# Minibinder substitutions against an Actinomycetes 2'-5' RNA ligase

Target, 2'-5' RNA ligase from Actinomycetes: MRPDGRSRVARAGRRAVGGSGRDTGRVGHTVLQLPVRALEPLVRRHLLDETPSLTAPDPATVCAHITLLGPFVHHRDVDAELLAALSRLLASAASFEFELTGIRSFPSGPVYLAPDPAEPLRHLTERLTEAFPAWLPYGGAFDEVVPHLSIGHDLTPGERAELELRLPIPVRAEVVDLTWWSPTSVRTLVRFPLGPELLAG

Starting minibinder: MITIEEIKKFVEAGVTDWDEIVDVIEKIQNQPELITPIFKAADNEKNPEIKEQYSILLFLVLGDGGNPKLKR

Backbone model:
């Protein structure tokens, strides 16, 4: 642990400096993401605590998510042709189930949950990347995409204990969200249904 | 418009001026080729405070702090 007591919260003291709403459309990207509503209370609390410039997202926006493709198009470049292509592609992809099974963390602190099986999520990313080859997952920074659900940079011991008691968490992947992320705003622009679940195979 | 060296200095300085932070984020978003160098800089950083600052920057740029590495 850090003996000097410094934390990202202190360095993120931009809350005292930043003005909410100043930059409502200037920055940010969209992200194609799988919403996970079961984790929304925990994730939303950490998001708001860690991002002091952020206006509280509306209830229709689900902040708890697994990223499928980000960065994606700038929110101002979203048009009817793009939305029709996404709708067609995602409706052709089957719904599926998975579980969130493990609490893990990066050495620098971020805590996340791991999905199992992860392969259907990787397959969706693959299909999206094939359809939109100008948009690489994480800008091409990683050789392999590892699906995960980020919670935040710190969990209290109470939060960790409570979350451990909830695991495994079953999730039905039934929709994909096109969500705009910026320092001041998180907003789901469109929610796309996936196709029916494949049974027996 | 902005270089990886300028981004490293920005992160290491711990800038708190919101106008400057937004300006840097906008420049990175207009130069998506910088995303890989920023992740590499974060990965190579040994000071955990500065490493966390890279994570916060990437979260503000992407809406996601990065892809986890299963083995380190």
């Amino acid at each position: 642990m850090r003996p000097d007591g410094r934390s990202r919260v202190a360095r993120a003291g931009r809350r005292a400096v930043g003005g909410s709403g100043r930059d409502t459309g200037r920055v940010g990207h969209t992200v194609l993401q799988l919403p996970v509503r079961a984790l929304e209370p925990l994730v939303r609390r950490h998001l708001l605590d860690e991002t002091p410039s952020l206006t509280a997202p509306d209830p229709a926006t689900v902040c708890a998510h697994i990223t499928l493709l980000g960065p994606f198009v700038h929110h101002r470049d979203v048009d009817a042709e793009l939305l029709a292509a996404l709708s067609r592609l995602l409706a052709s992809a089957a719904s599926f189930e998975f579980e969130l099974t493990g609490i893990r963390s990066f050495p620098s602190g971020p805590v996340y949950l791991a999905p199992d099986p992860a392969e259907p999520l990787r397959h969706l990313t693959e299909r999206l990347t094939e359809a939109f080859p100008a948009w690489l997952p994480y800008g091409g920074a990683f050789d392999e995409v590892v699906p995960h659900l980020s919670i935040g940079h710190d969990l209290t011991p109470g939060e960790r204990a409570e979350l451990e008691l909830r695991l495994p968490i079953p999730v039905r992947a039934e929709v994909v969200d096109l969500t705009w992320w910026s320092p001041t705003s998180v907003r789901t622009l469109v929610r796309f249904p996936l196709g029916p679940e494949l049974l027996a195979g | 418009m902005i270089t990886i060296e300028e981004i490293k200095k920005f992160v290491e300085a711990g800038v708190t001026d919101w106008d400057e932070i937004v300006d840097v984020i906008e420049k990175i978003q207009n130069q998506p080729e910088l995303i890989t160098p920023i992740f590499k800089a974060a990965d190579n950083e040994k000071n955990p405070e500065i490493k966390e600052q890279y994570s916060i920057l990437l979260f503000l740029v992407l809406g996601d702090g990065g892809n986890p590495k299963l083995k380190r």

All structures and changes in binding described here are computed predictions, and none has been confirmed by measurement.

1. What G66A produces is weaker predicted binding to the target. In the starting design, G66 lies in the binder's C-terminal loop and hydrogen bonds through its backbone to target H148. The alanine mutant cannot be placed reliably, so its contacts are unknown, but the loop may need glycine's small size or backbone freedom. The starting design remains the incumbent.

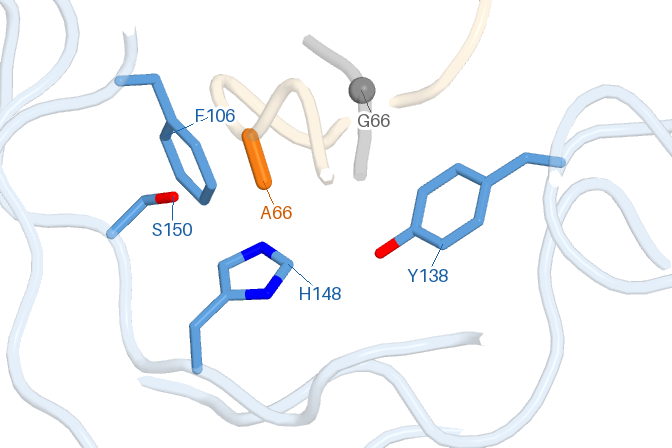
G66A with target F106, Y138, H148 and S150, showing the old side chain in gray, the new one in orange and target residues in blue. Throughout, dashed lines are the polar contacts of just the one model drawn; the description keeps to bonds found in a majority of the models.

2. Computed for T36K: much tighter binding to the target. Threonine, in binder helix 3, touches target A141, and lysine keeps that contact while adding the neighboring G140. Fuller coverage of this target loop may help, although so modest a change hardly explains the size of the gain, and no salt bridge appears. T36K is carried forward.

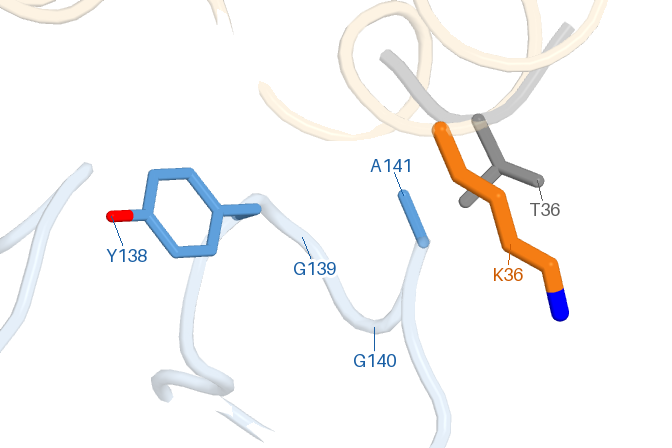
T36K beside target Y138, G139, G140 and A141.

3. The modelled interaction of the S55Y mutant loses a great deal of strength against the incumbent. S55, in binder helix 4, rests against target P110 and hydrogen bonds to target H153. With tyrosine, no dependable arrangement of the complex emerges. The ring is probably too large for a space that suits a short polar side chain, and S55 stays.

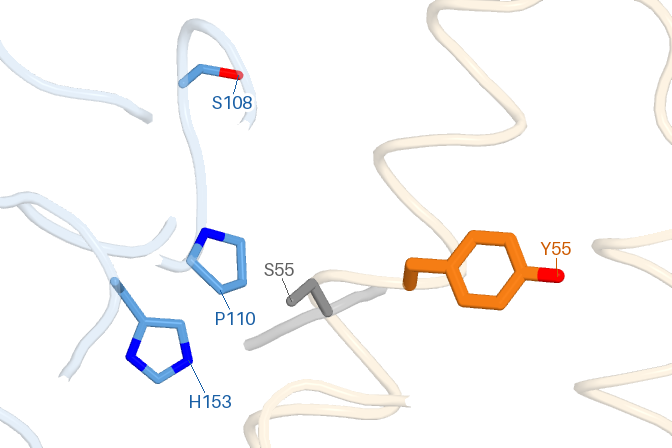
S55Y with target S108, P110 and H153.

4. K51L produces much weaker predicted binding. The lysine, in binder helix 4, lies against target P107 and S108, while the leucine mutant has no trustworthy placement. A flexible chain with a charged tip may suit this target loop better than a branched hydrocarbon, but the contacts do not establish why the loss is so large. K51 is kept.

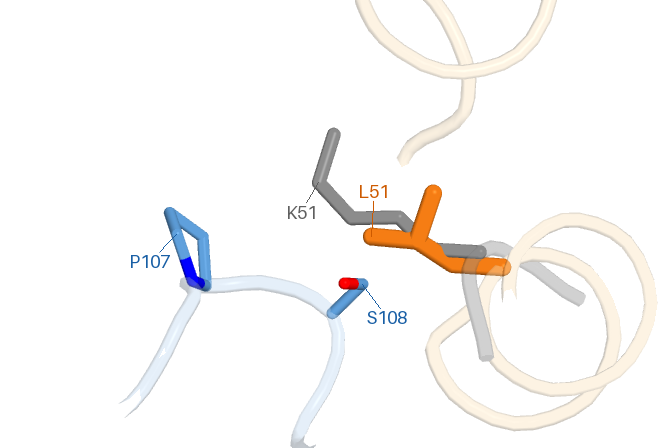
K51L laid onto the earlier design's pose, with target P107 and S108.

5. Computed for I25V: tighter binding to the target. Either residue, in binder helix 2, meets target P183. Elsewhere, binder W18 gains contact with target T51, binder E26 reaches target P183, and binder E52 no longer sits close to the like charge of target D154. The smaller side chain plausibly lets the binder settle more comfortably. I25V joins T36K in the incumbent.

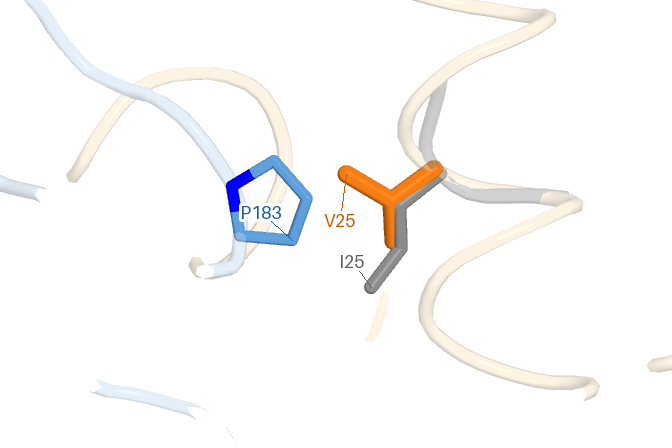
I25V next to target P183.

6. The E52Y mutant's predicted interaction is far weaker than the incumbent's. E52, in binder helix 4, contacts target S108 and H153, whereas tyrosine meets target W135 with the binder in a different orientation. This suggests that the original arrangement does not readily accept a large aromatic ring here. The substitution is dropped.

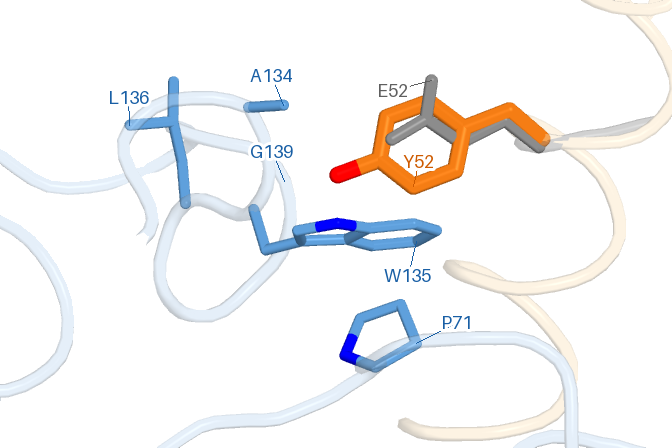
E52Y with the old binder laid onto the new pose, showing target P71, A134, W135, L136 and G139.

7. What F39I produces in the model is much weaker binding. From binder helix 3, phenylalanine nestles against target Y138, A141 and F142. Isoleucine keeps A141 and F142 but loses Y138, and binder F59 also comes away from target L47 and W181. Hydrophobicity alone seems insufficient: this aromatic patch probably needs the reach and flat face of a ring. F39 stays.

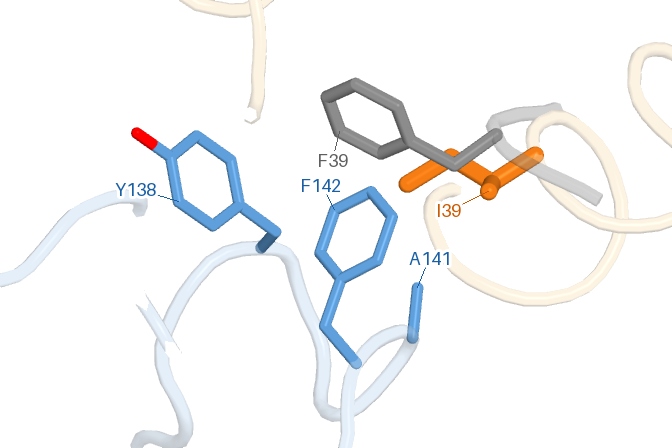
F39I with target Y138, A141 and F142.

8. Computed for V25W: much weaker binding to the target. Valine sits against target P183, but tryptophan only grazes target V27 and H29, and the binder shifts. Binder W18 leaves target T51, and binder Q29 loses its hydrogen bond to the backbone of target W181. Binder E26 trades target P183 for a salt bridge to target R26, which evidently does not compensate. Bulk here seems to displace helix 2, and V25 is retained.

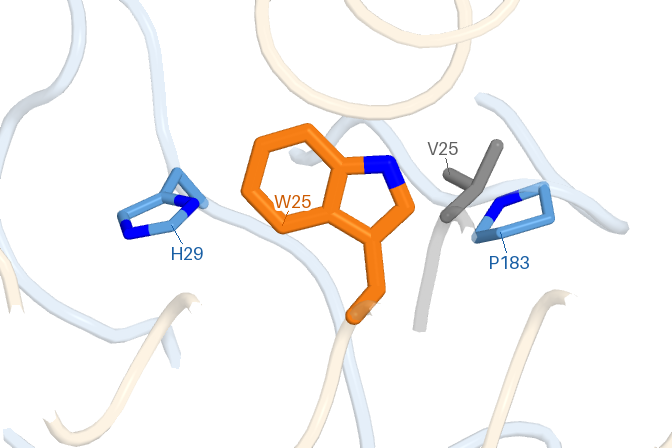
V25W with target H29 and P183.

9. The modelled interaction of the E49D mutant roughly keeps the strength of the incumbent. Neither acid, in binder helix 4, makes lasting contact with the target. Although the binder shifts, shortening a side chain that holds nothing appears to matter little. The incumbent keeps E49.

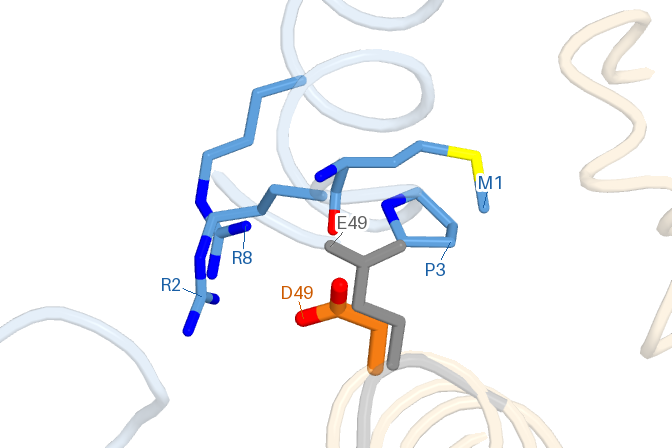
E49D with target M1, R2, P3 and R8.

10. E52D leaves predicted binding essentially unaltered. Glutamate lies against target S108 and H153; aspartate still touches S108 and forms a hydrogen bond to H153. Meanwhile, binder S55 loses its own hydrogen bond to that histidine, and binder K51 leaves target S108. The gain and losses may cancel, with the negative charge preserved. E52 remains.

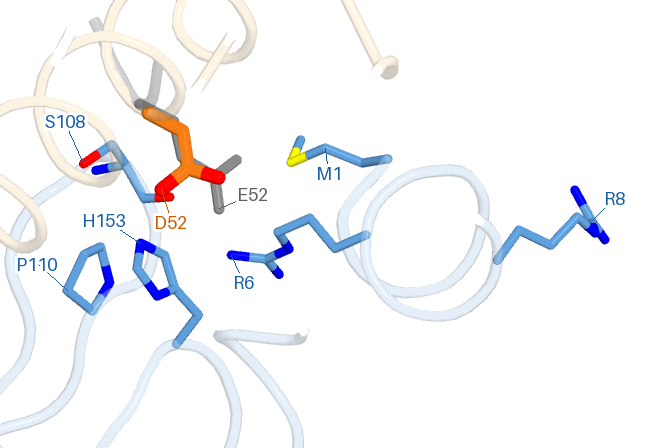
E52D with target residues including S108, P110 and H153.

11. Computed for G63W: much weaker binding to the target. G63, in the loop after binder helix 4, makes a backbone hydrogen bond to H65 on a target strand. The mutant cannot be positioned with confidence. Such a close backbone approach probably leaves no room for an indole ring, and G63 is kept.

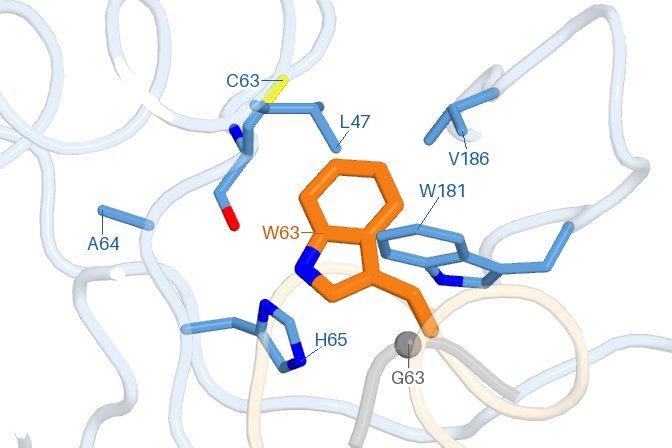
G63W laid onto the earlier design's pose, with target residues including L47, H65 and W181.

12. The predicted interaction of the G66E mutant falls far below the incumbent's in strength. The glycine's backbone hydrogen bonds to target H148, and as with alanine, replacing it yields no reliable complex. Since even a methyl group is unfavorable, crowding or loop strain is a likely cause, and glutamate may add the cost of burying a charge. G66 stays.

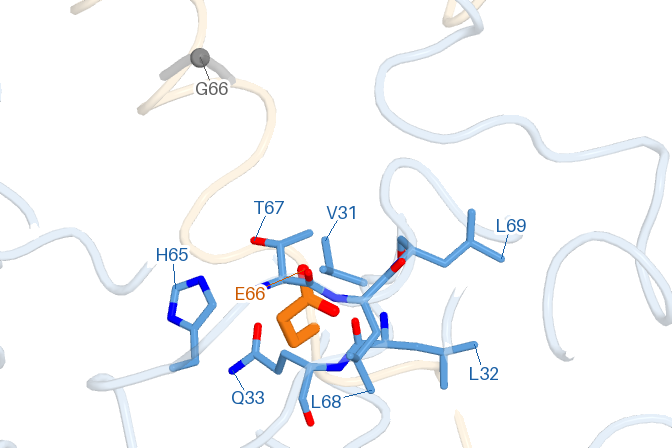
G66E laid onto the earlier design's pose, with target residues including V31, H65 and T67.

13. What W18L produces is tighter predicted binding. Tryptophan, in binder helix 2, contacts target T51 and P52, while leucine sits on target P52 and S53. Binder Q29 and L60 gain contacts with target S182 and L54 respectively, and binder N30 gains a hydrogen bond to target H74. The smaller hydrophobic residue may improve the fit well beyond its own site. W18L is carried forward, making the incumbent W18L/I25V/T36K.

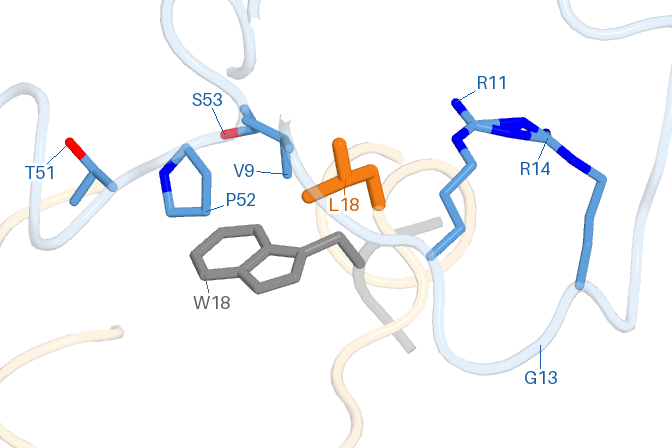
W18L with target residues including T51, P52 and S53.

14. Computed for K36V: about the same binding to the target. Lysine touches target G140 and A141, and valine touches target G139 and A141. Binder L70 gains target F142, while binder P32 loses target W135 and binder K40 loses its packing and hydrogen bond with target A141. Lysine's earlier advantage over threonine therefore seems to require neither charge nor length; nonpolar contact along the target loop may be enough. K36 is retained.

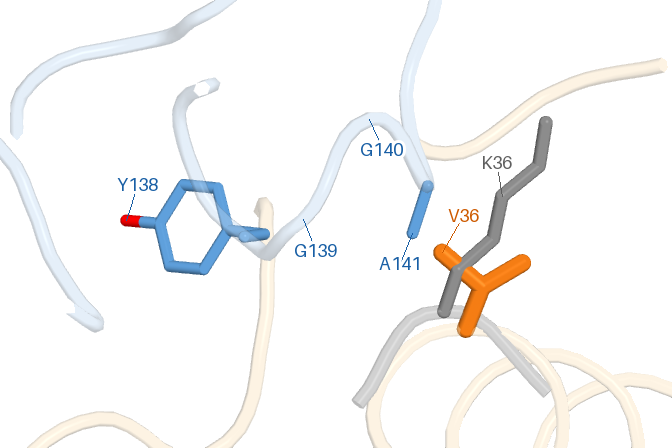
K36V beside target Y138, G139, G140 and A141.

15. The modelled interaction of the P68I mutant loses strength against the incumbent. Proline, in the binder's C-terminal loop, fits among target F106, Y112, V146 and H148. Isoleucine loses F106 and the binder shifts, breaking the hydrogen bonds from binder N30 to target H74 and from binder K40 to the backbone of target A141. Proline's compact ring probably both fills the site and shapes the loop. P68 stays.

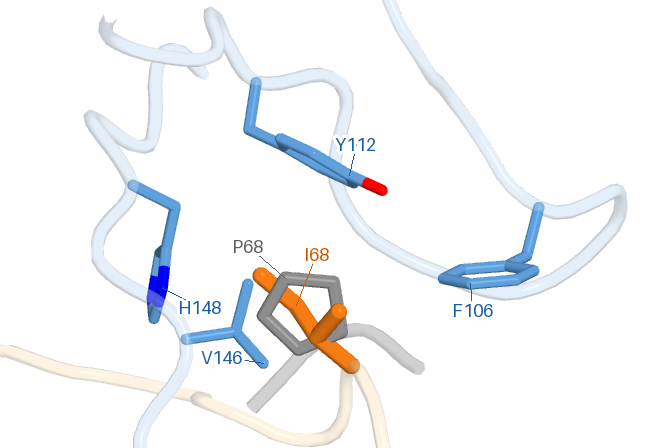
P68I with target F106, Y112, V146 and H148.

16. I21R produces essentially unaltered predicted binding. Isoleucine, in binder helix 2, only brushes target S53, and arginine finds no stable partner. The backbone of binder P48 gains a hydrogen bond to target S108, while binder K40 leaves target A141 and binder D64 stops packing against target T67. The position appears peripheral enough to tolerate a charge. The incumbent keeps I21.

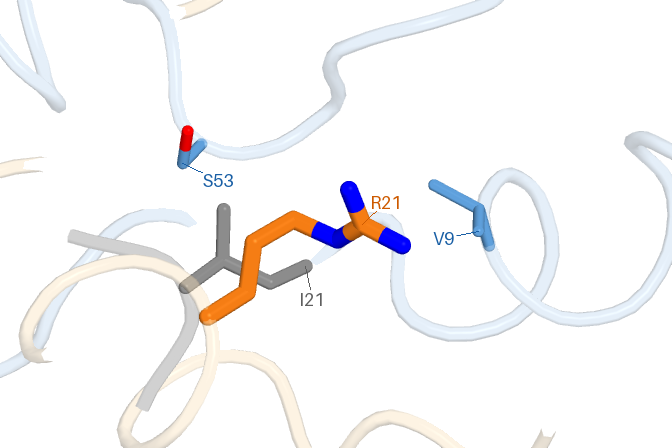
I21R with target V9 and S53.

17. Computed for E52H: weaker binding to the target. In the incumbent, glutamate rests against target H153. Histidine keeps that contact and adds hydrogen bonds to H153 and the backbone of target S108, although binder D64 loses its packing with target T67. The local contacts do not explain the decline. Loss of the negative charge may, given that aspartate is tolerated and tyrosine is not. E52 remains.

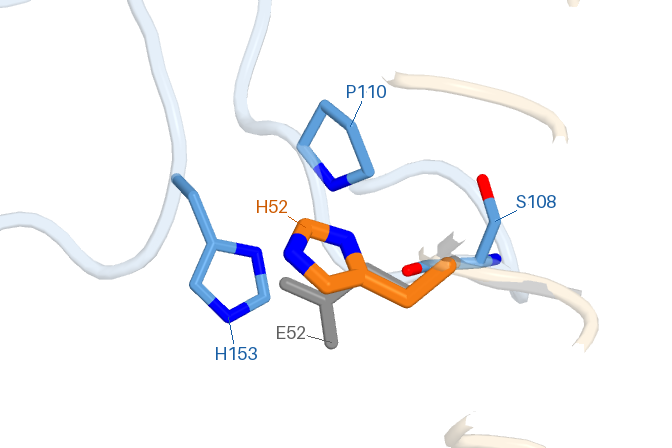
E52H with target S108, P110 and H153.

18. The I56A mutant's predicted interaction stays about as strong as the incumbent's. Isoleucine, in binder helix 4, touches target H153, whereas alanine has no persistent contact. Binder S55 also loses its hydrogen bond to H153, and binder K71 comes near the like charge of target R104. The contacts do not show why this costs so little. I56A is not carried forward.

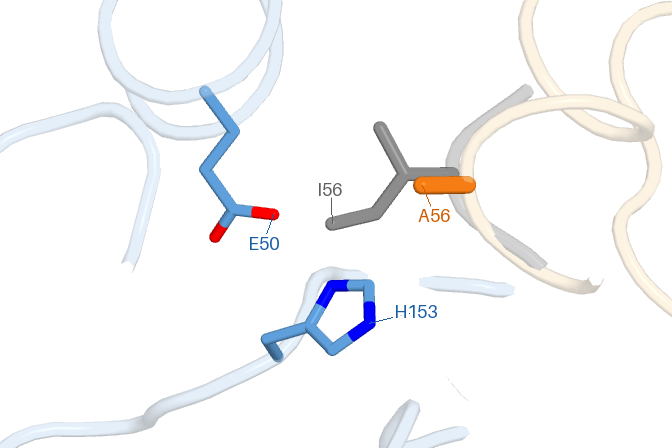
I56A with target E50 and H153.

The best design overall is W18L/I25V/T36K, which has a confidently modelled interface and is predicted to bind much more tightly than the starting design.

Its sequence: MITIEEIKKFVEAGVTDLDEIVDVVEKIQNQPELIKPIFKAADNEKNPEIKEQYSILLFLVLGDGGNPKLKR

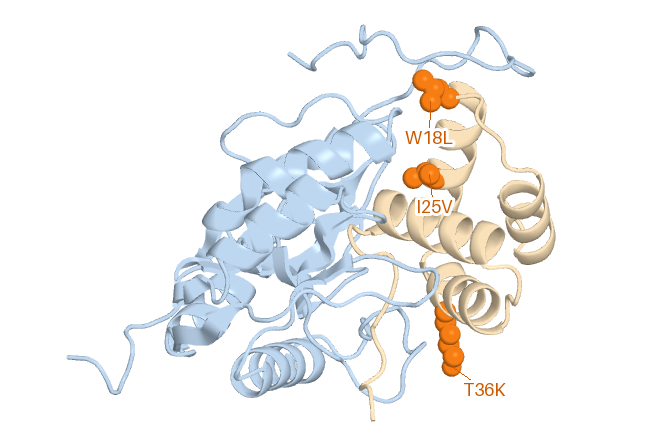
The whole final complex, with the target in pale blue, the binder in pale orange and the side chains of W18L/I25V/T36K as orange spheres.

Against this target, the predictions favor a binder whose C-terminal loop approaches closely. Glycine is preferred at binder positions 63 and 66, where the backbone hydrogen bonds to target H65 and H148, and proline at 68, among target F106, Y112, V146 and H148. Binder D64 hydrogen bonds to target T67, Y138 and H148, and binder N67 to the target backbone at E144 and V146, although no mutant tests either residue.

On binder helix 2, the predictions favor modest hydrophobic side chains: leucine at 18 against target P52 and S53, and valine at 25 against target P183. On helix 3, they favor phenylalanine at 39 against target Y138 and F142, and lysine or valine over threonine at 36. On helix 4, facing target S108 and H153, they favor lysine at 51, an acid at 52 and the small serine at 55. Binder positions 21, 49 and 56 tolerate the substitutions tried.

The changes to avoid in the binder, by these predictions, are replacing the loop's G63, G66 or P68, putting large aromatics at 18, 25, 52 or 55, removing the ring at 39, and giving up the charged residues at 51 and 52. A close fit across the interface appears to count for more than an added hydrogen bond or salt bridge.